# Reading the swaps in a minibinder against a mobile element protein

The starting design, a 67-residue minibinder, is modelled with its third strand paired to a strand of a mobile element protein from Alteromonadales, while its helices rest on the neighbouring surface. Every structure and outcome here is computed, with nothing measured in the laboratory.

Target (possibly one domain): MVKIKSFEHRRQWVVERMHYLASLFNIDICAYAIMSNHYHLVLHIDEQQNESLTHEEVCERWCQLYSKPVLVERWQSEQTISEAENKIALTIINGWRGRLADISWFMRCLNEFIARKANKEDNCSGRFYSLPSIALTLQAS

Starting design: QDFKRFAKELLEREWEVTEWDDEDYFYWFKFQDEDGKVYYVVVPFDDEDPDPEYKIERYLARLEIIN

Each mutant is compared with the template, the best design so far. Residues belong to the binder unless labelled as the target's.

## K37H+I66R

What follows from changing strand 3 and charging the end of helix 2?

Result: Predicted binding is about the same, so the template stays. H37 only grazes target H44. The pose shifts, and R66 loses isoleucine's packing on target I29 and Y32 and its backbone hydrogen bond to target C30, suggesting these are dispensable here.

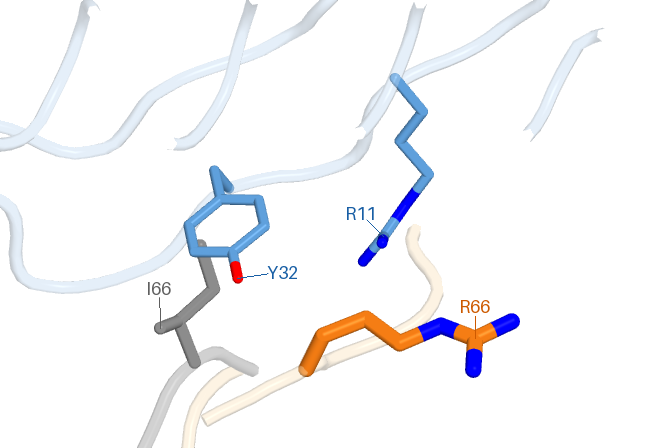
I66R near target R11 and Y32, with the old binder overlaid on the new pose (old side chain gray, new orange, target blue). In every panel, a dashed line is a polar contact in that particular model; the description keeps to bonds found in a majority of the models.

## Y39L+E64R

How does a smaller strand residue fare alongside a charge reversal?

Result: Predicted binding holds level, and neither swap is kept. L39 retains target V42 but leaves target C30. R64 gives up the salt bridge to target R11 and contact with target Y32. A new hydrogen bond from E23 to target S104 may compensate.

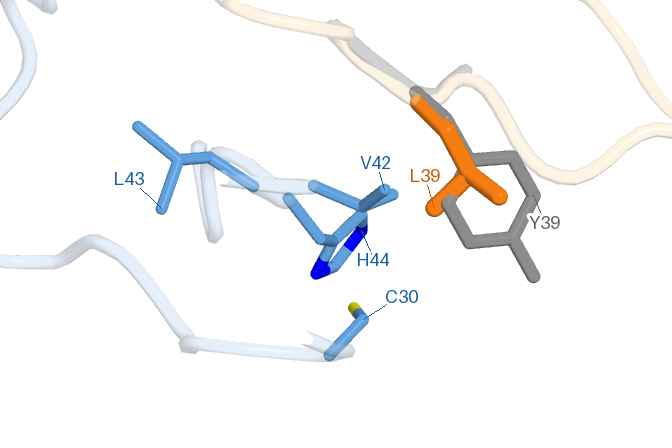
Y39L beside target C30, V42 and H44.

## V41A+P44Q+R62I

What if strand 3 loses a valine and a proline, and helix 2 an arginine?

Result: Predicted binding is stronger, and this becomes the template. Proline lacks a backbone NH; Q44 has one, pairs with the backbone of target Y39 and also hydrogen-bonds to target N111. Extended strand pairing could explain the gain, but the whole pose shifts: I62 packs on target H40, A41 leaves target V42, and E23 bonds to target S104.

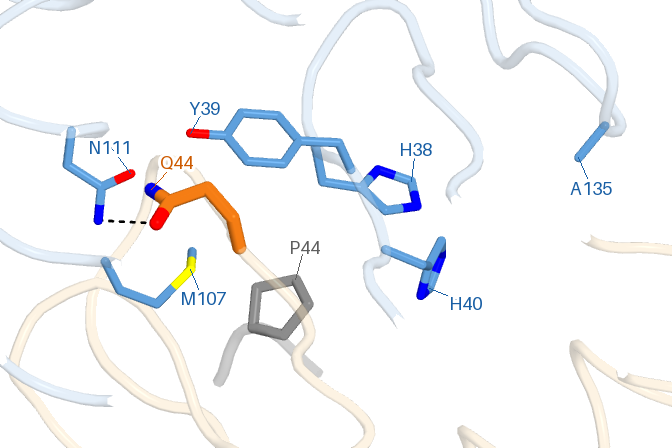
P44Q among target H38, Y39, H40 and N111.

## F6L+K37R+Y40L

Can leucines stand in for aromatics, with arginine replacing lysine?

Result: Predicted binding is much weaker, and the mutant is dropped. No reliable placement emerges. F6 had packed on target V42, K37 on target H44, and Y40 on target I45 and I103. Smaller side chains may underfill these sites.

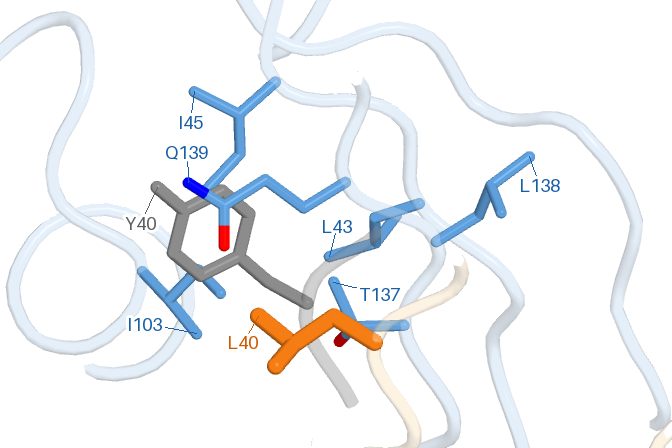
Y40L near target L43, I45 and I103.

## F26W+V38I+V42I

What does extra hydrophobic bulk in the sheet do?

Result: There is no clear change in predicted binding, so the template stands. The larger residues meet the same partners: W26 lies on target S104 and M107, I42 on target L43 and M107, and I38 just brushes target L43 and H44.

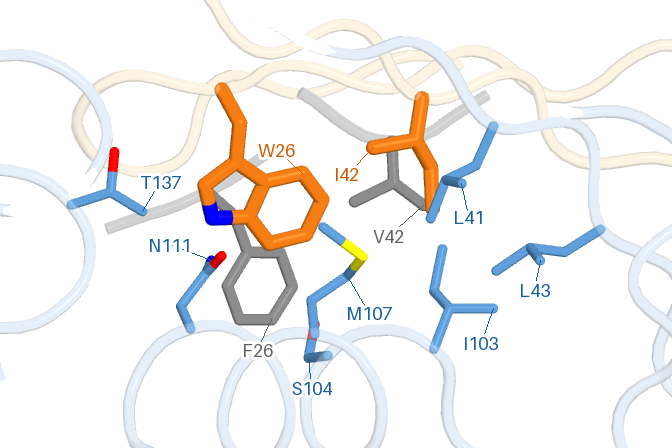
V42I and F26W near target L43, S104 and M107.

## F3H+F26Q+Y40R

How do more polar residues perform at these aromatic positions?

Result: Weaker predicted binding rules this mutant out, and its pose is uncertain. F3 had covered target A31, Y32, A33, H40 and V42, while F26 and Y40 lay on target M107 and I103, respectively. Polar groups probably suit these largely greasy surfaces poorly.

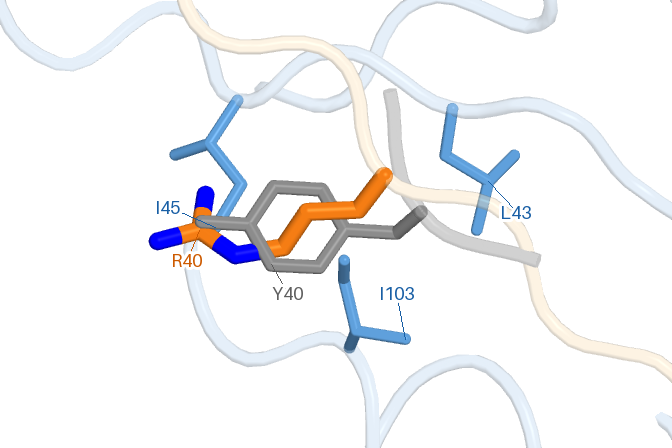
Y40R near target L43, I45 and I103.

## F6W+F26Y+K37G

What happens when rings grow and a lysine disappears?

Result: Predicted binding is essentially unchanged, and the swaps are set aside. W6 adds target C30 and A31, Y26 keeps target M107 but not S104, and G37 lets go of target H44. V38 gains a backbone bond to target I45. Gains and losses may cancel.

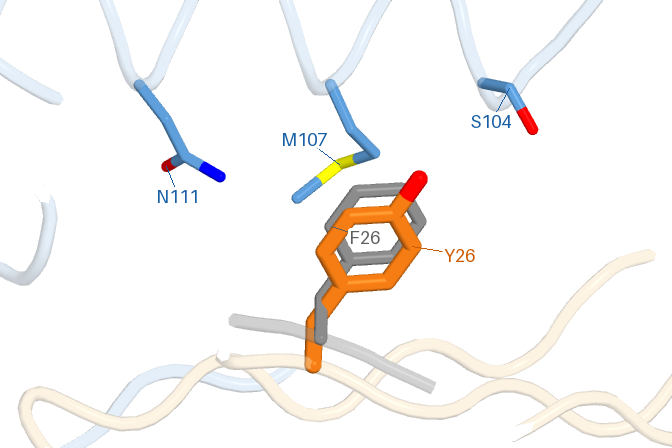
F26Y near target S104 and M107.

## T18L+V38I

Do more hydrophobic residues in strands 1 and 3 matter?

Result: The pair gives stronger predicted binding and joins the template. Position 38, previously in faint contact, now makes a backbone hydrogen bond to target H44. Position 18 stays off the target, yet may contribute through the fold, since V38I brought no gain in its earlier combination.

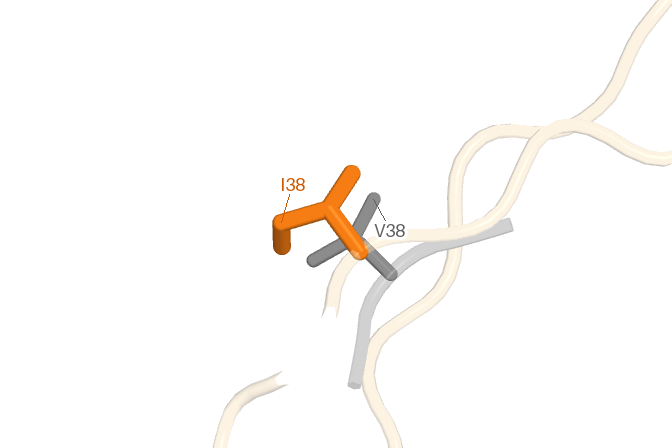
V38I, with no target residue close enough to draw.

## E23A+Q44L+D46E

What comes of trimming one acid, lengthening another and replacing a glutamine?

Result: Predicted binding weakens, so the template is retained. A23 cannot hydrogen-bond to target S104, and E46 loses aspartate's bond to target S133. L44 still packs on target Y39, but the bonds to the backbones of target Y39 and A135 disappear. These polar losses probably add up.

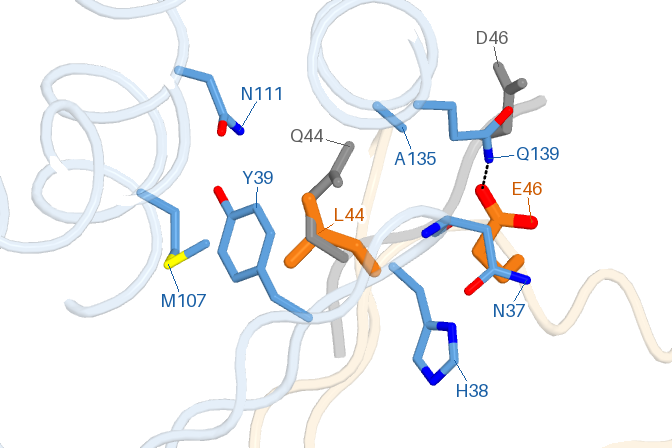
Q44L and D46E near target N37, Y39 and A135.

## F26W+V42I

How do these swaps behave on the present template?

Result: This time predicted binding is stronger, and both are kept. W26 and I42 preserve their predecessors' contacts and now also reach target I103, plausibly filling the hydrophobic patch better. Only T18L separates this sequence from the earlier F26W+V38I+V42I mutant, so background seems to matter.

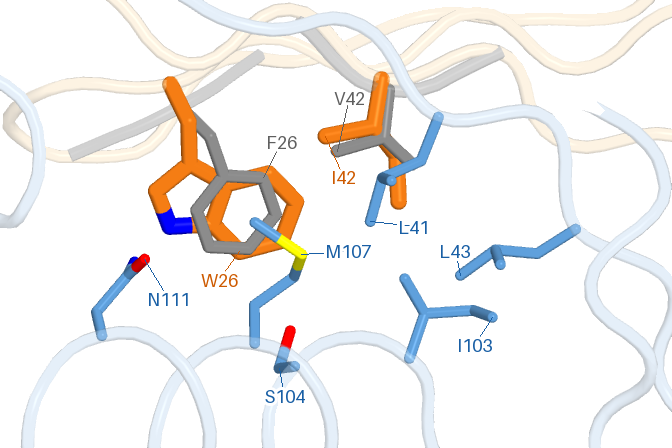
V42I and F26W near target L43, I103 and M107.

## Y39L+P50I+I56L

What is the effect of aliphatic swaps in strand 3, a loop and helix 2?

Result: Predicted binding is much stronger, making this the template. The contacts do not explain it: L39 keeps target V42 but loses target C30, I38 loses its bond to target H44, and positions 50 and 56 remain off the interface. A better-settled binder fold is one possibility.

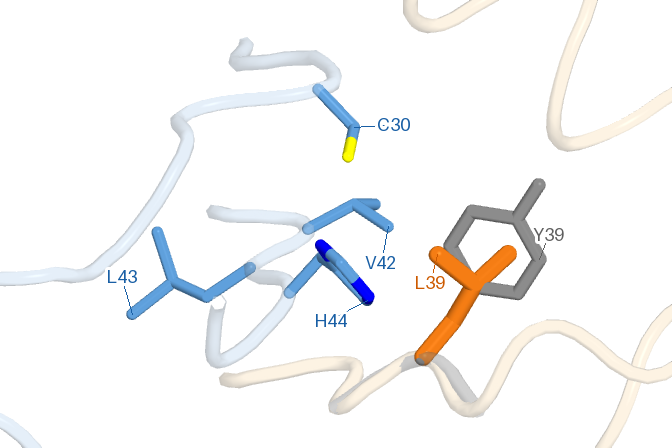
Y39L beside target C30, V42 and H44.

## K55I+R58G+I66V

How does helix 2 respond to losing positive charges and some bulk?

Result: Predicted binding becomes far weaker, and the swaps are discarded. V66 loses isoleucine's contact with target M35, and F45 leaves target H38. Positions 55 and 58 make no steady target contact, but glycine and β-branched residues can destabilize a helix.

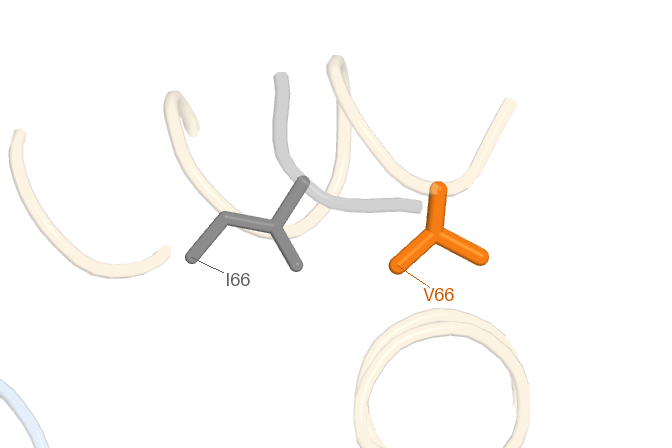
I66V, with the old binder overlaid on the new pose and no target residue close enough to draw.

## R58G+I66V

What if K55 is left alone?

Result: Again predicted binding is far weaker than the template's, which stays. K55I is therefore unnecessary for the loss. V66 still misses target M35, but I66R was tolerated in an earlier pose, so helix disruption by G58 is also a plausible cause.

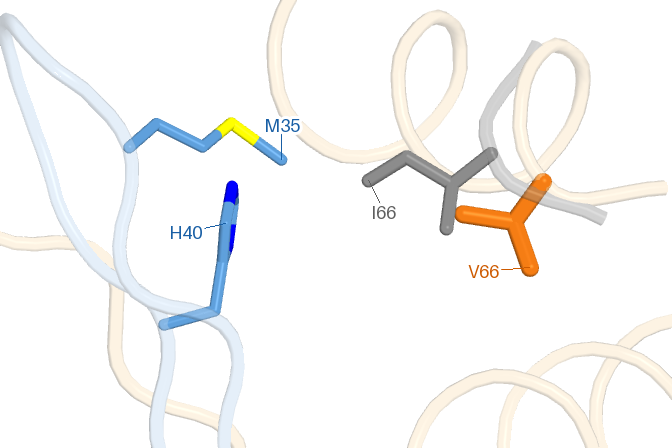
I66V near target M35 and H40.

## D2T+F6Y+A41V

How do swaps in helix 1 combine with restoring valine at 41?

Result: The mutant is rejected, with much weaker predicted binding. T2 loosens contact with target A31, Y6 adds target C30 and A31, and V41 only skims target L41 and V42. These changes hardly explain the drop; a buried hydroxyl or crowding at 41 might.

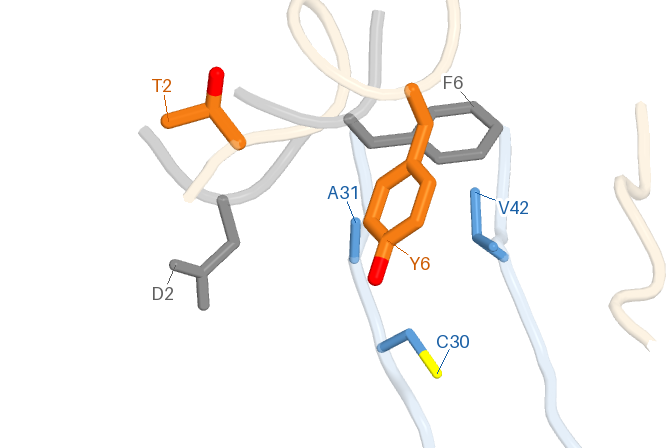
F6Y and D2T near target C30, A31 and V42.

## F3W+A41M+I42T

What do larger residues at 3 and 41 do with threonine at 42?

Result: Predicted binding is far weaker, and nothing carries forward. W3 loses phenylalanine's entire patch, perhaps through poor fit, and M41 adds little. T42 keeps its backbone pairing with target L41, but this smaller, polar residue no longer packs on target L43 or I103.

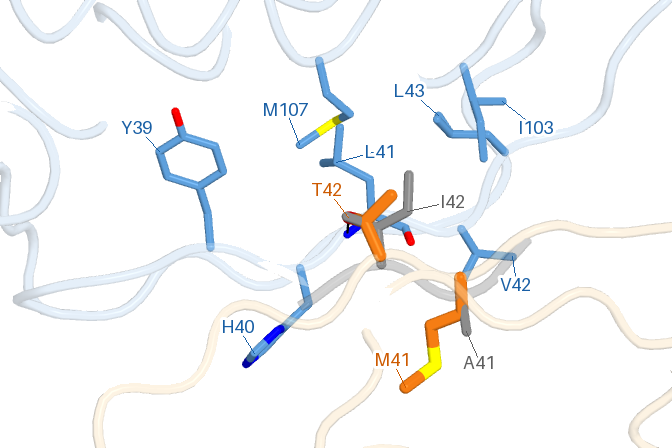
I42T and A41M near target L41, L43, I103 and M107.

## F3N+V43S

Can small polar residues serve in helix 1 and strand 3?

Result: With much weaker predicted binding, the mutant is passed over. N3 retains only target A31. S43 trades packing on target H40 for a hydrogen bond, and Q44 loses its bond to target N111. The new bond probably cannot repay the lost hydrophobic cover.

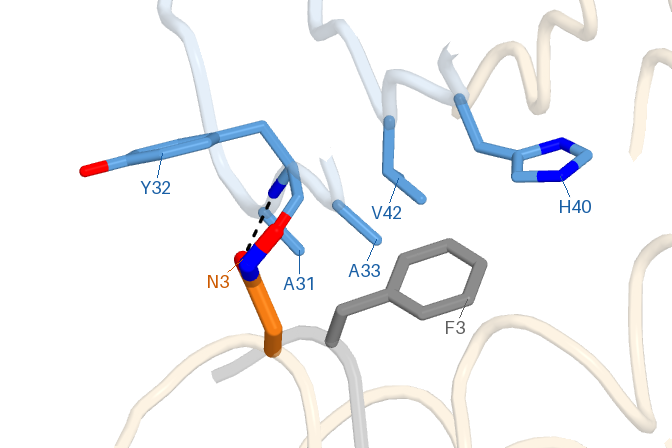
F3N near target A31, Y32, A33, H40 and V42.

## F3I+V43I

What about isoleucine at both positions?

Result: Predicted binding is much weaker here too, leaving the template in place. I3 reaches target A31, A33 and H40 but misses Y32 and V42. I43 still packs on target H40, while I42 loses target I103. Hydrophobicity alone seems unable to replace phenylalanine's flat ring.

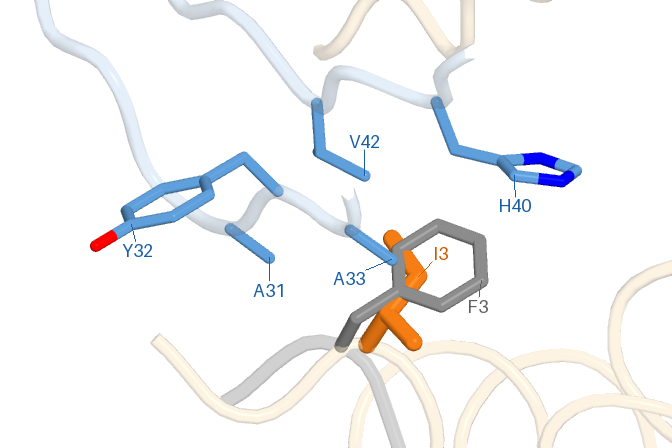
F3I near target A31, Y32, A33, H40 and V42.

## F3W+I42P+I62V

How does a strand proline fare with these helix swaps?

Result: Far weaker predicted binding excludes this mutant, for which no dependable pose is found. Proline cannot donate the backbone hydrogen bond for pairing with target L41, and W3 may again fit poorly. I62 had only grazed target H40.

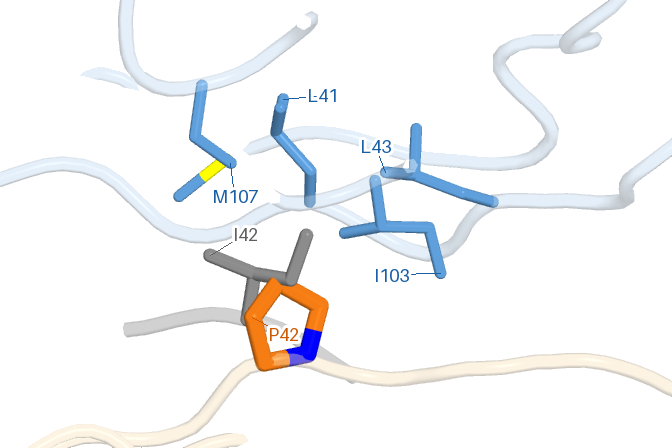
I42P near target L41, L43, I103 and M107.

## Y25N+D35N

What do asparagines in the loops change?

Result: Predicted binding stays much the same, as does the template. N25 exchanges packing on target L131 for faint contact with target P132, S133 and I134. Position 35 remains off the target, and Q44 loses its bond to target N111. Neither lost contact appears essential.

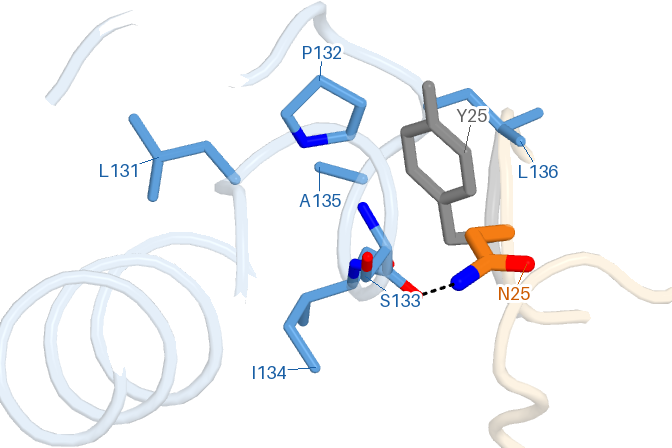
Y25N near target L131, P132, S133 and I134.

## What this target wants

The best design carries T18L+F26W+V38I+Y39L+V41A+V42I+P44Q+P50I+I56L+R62I. Its modelled interface is confident, and its predicted binding is much stronger than the starting design's.

Final design: QDFKRFAKELLEREWEVLEWDDEDYWYWFKFQDEDGKILYAIVQFDDEDIDPEYKLERYLAILEIIN

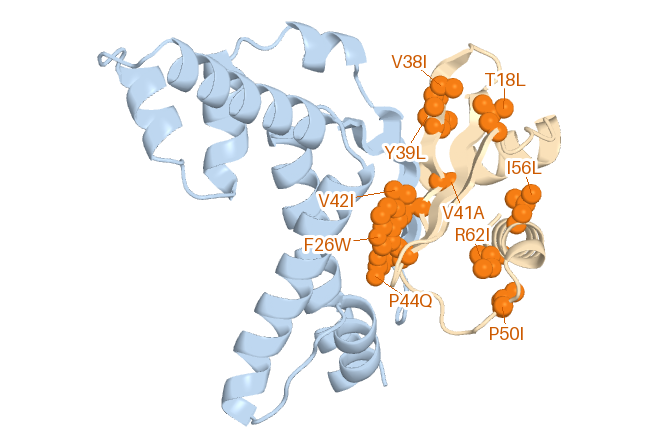
The final complex, target pale blue and binder pale orange, with changed side chains as orange spheres.

The predictions favor an unbroken strand, with binder positions 40, 42 and 44 pairing to the backbones of target L43, L41 and Y39. Glutamine suits 44. On one face of the sheet, they favor aromatic W26 and Y40 and aliphatic I42 over the patch around target I103 and M107. On the other, they favor phenylalanine at 3, spanning target A31 to A33, H40 and V42, supported by F6, L39 and V43, with a small residue at 41 and I66 on target M35. Positions 25, 35 and 37 look tolerant.

Most swaps came in groups, so individual credit is uncertain. Still, the predictions argue against replacing F3, putting polar side chains on the hydrophobic patches, placing proline in the pairing strand or introducing glycine into helix 2.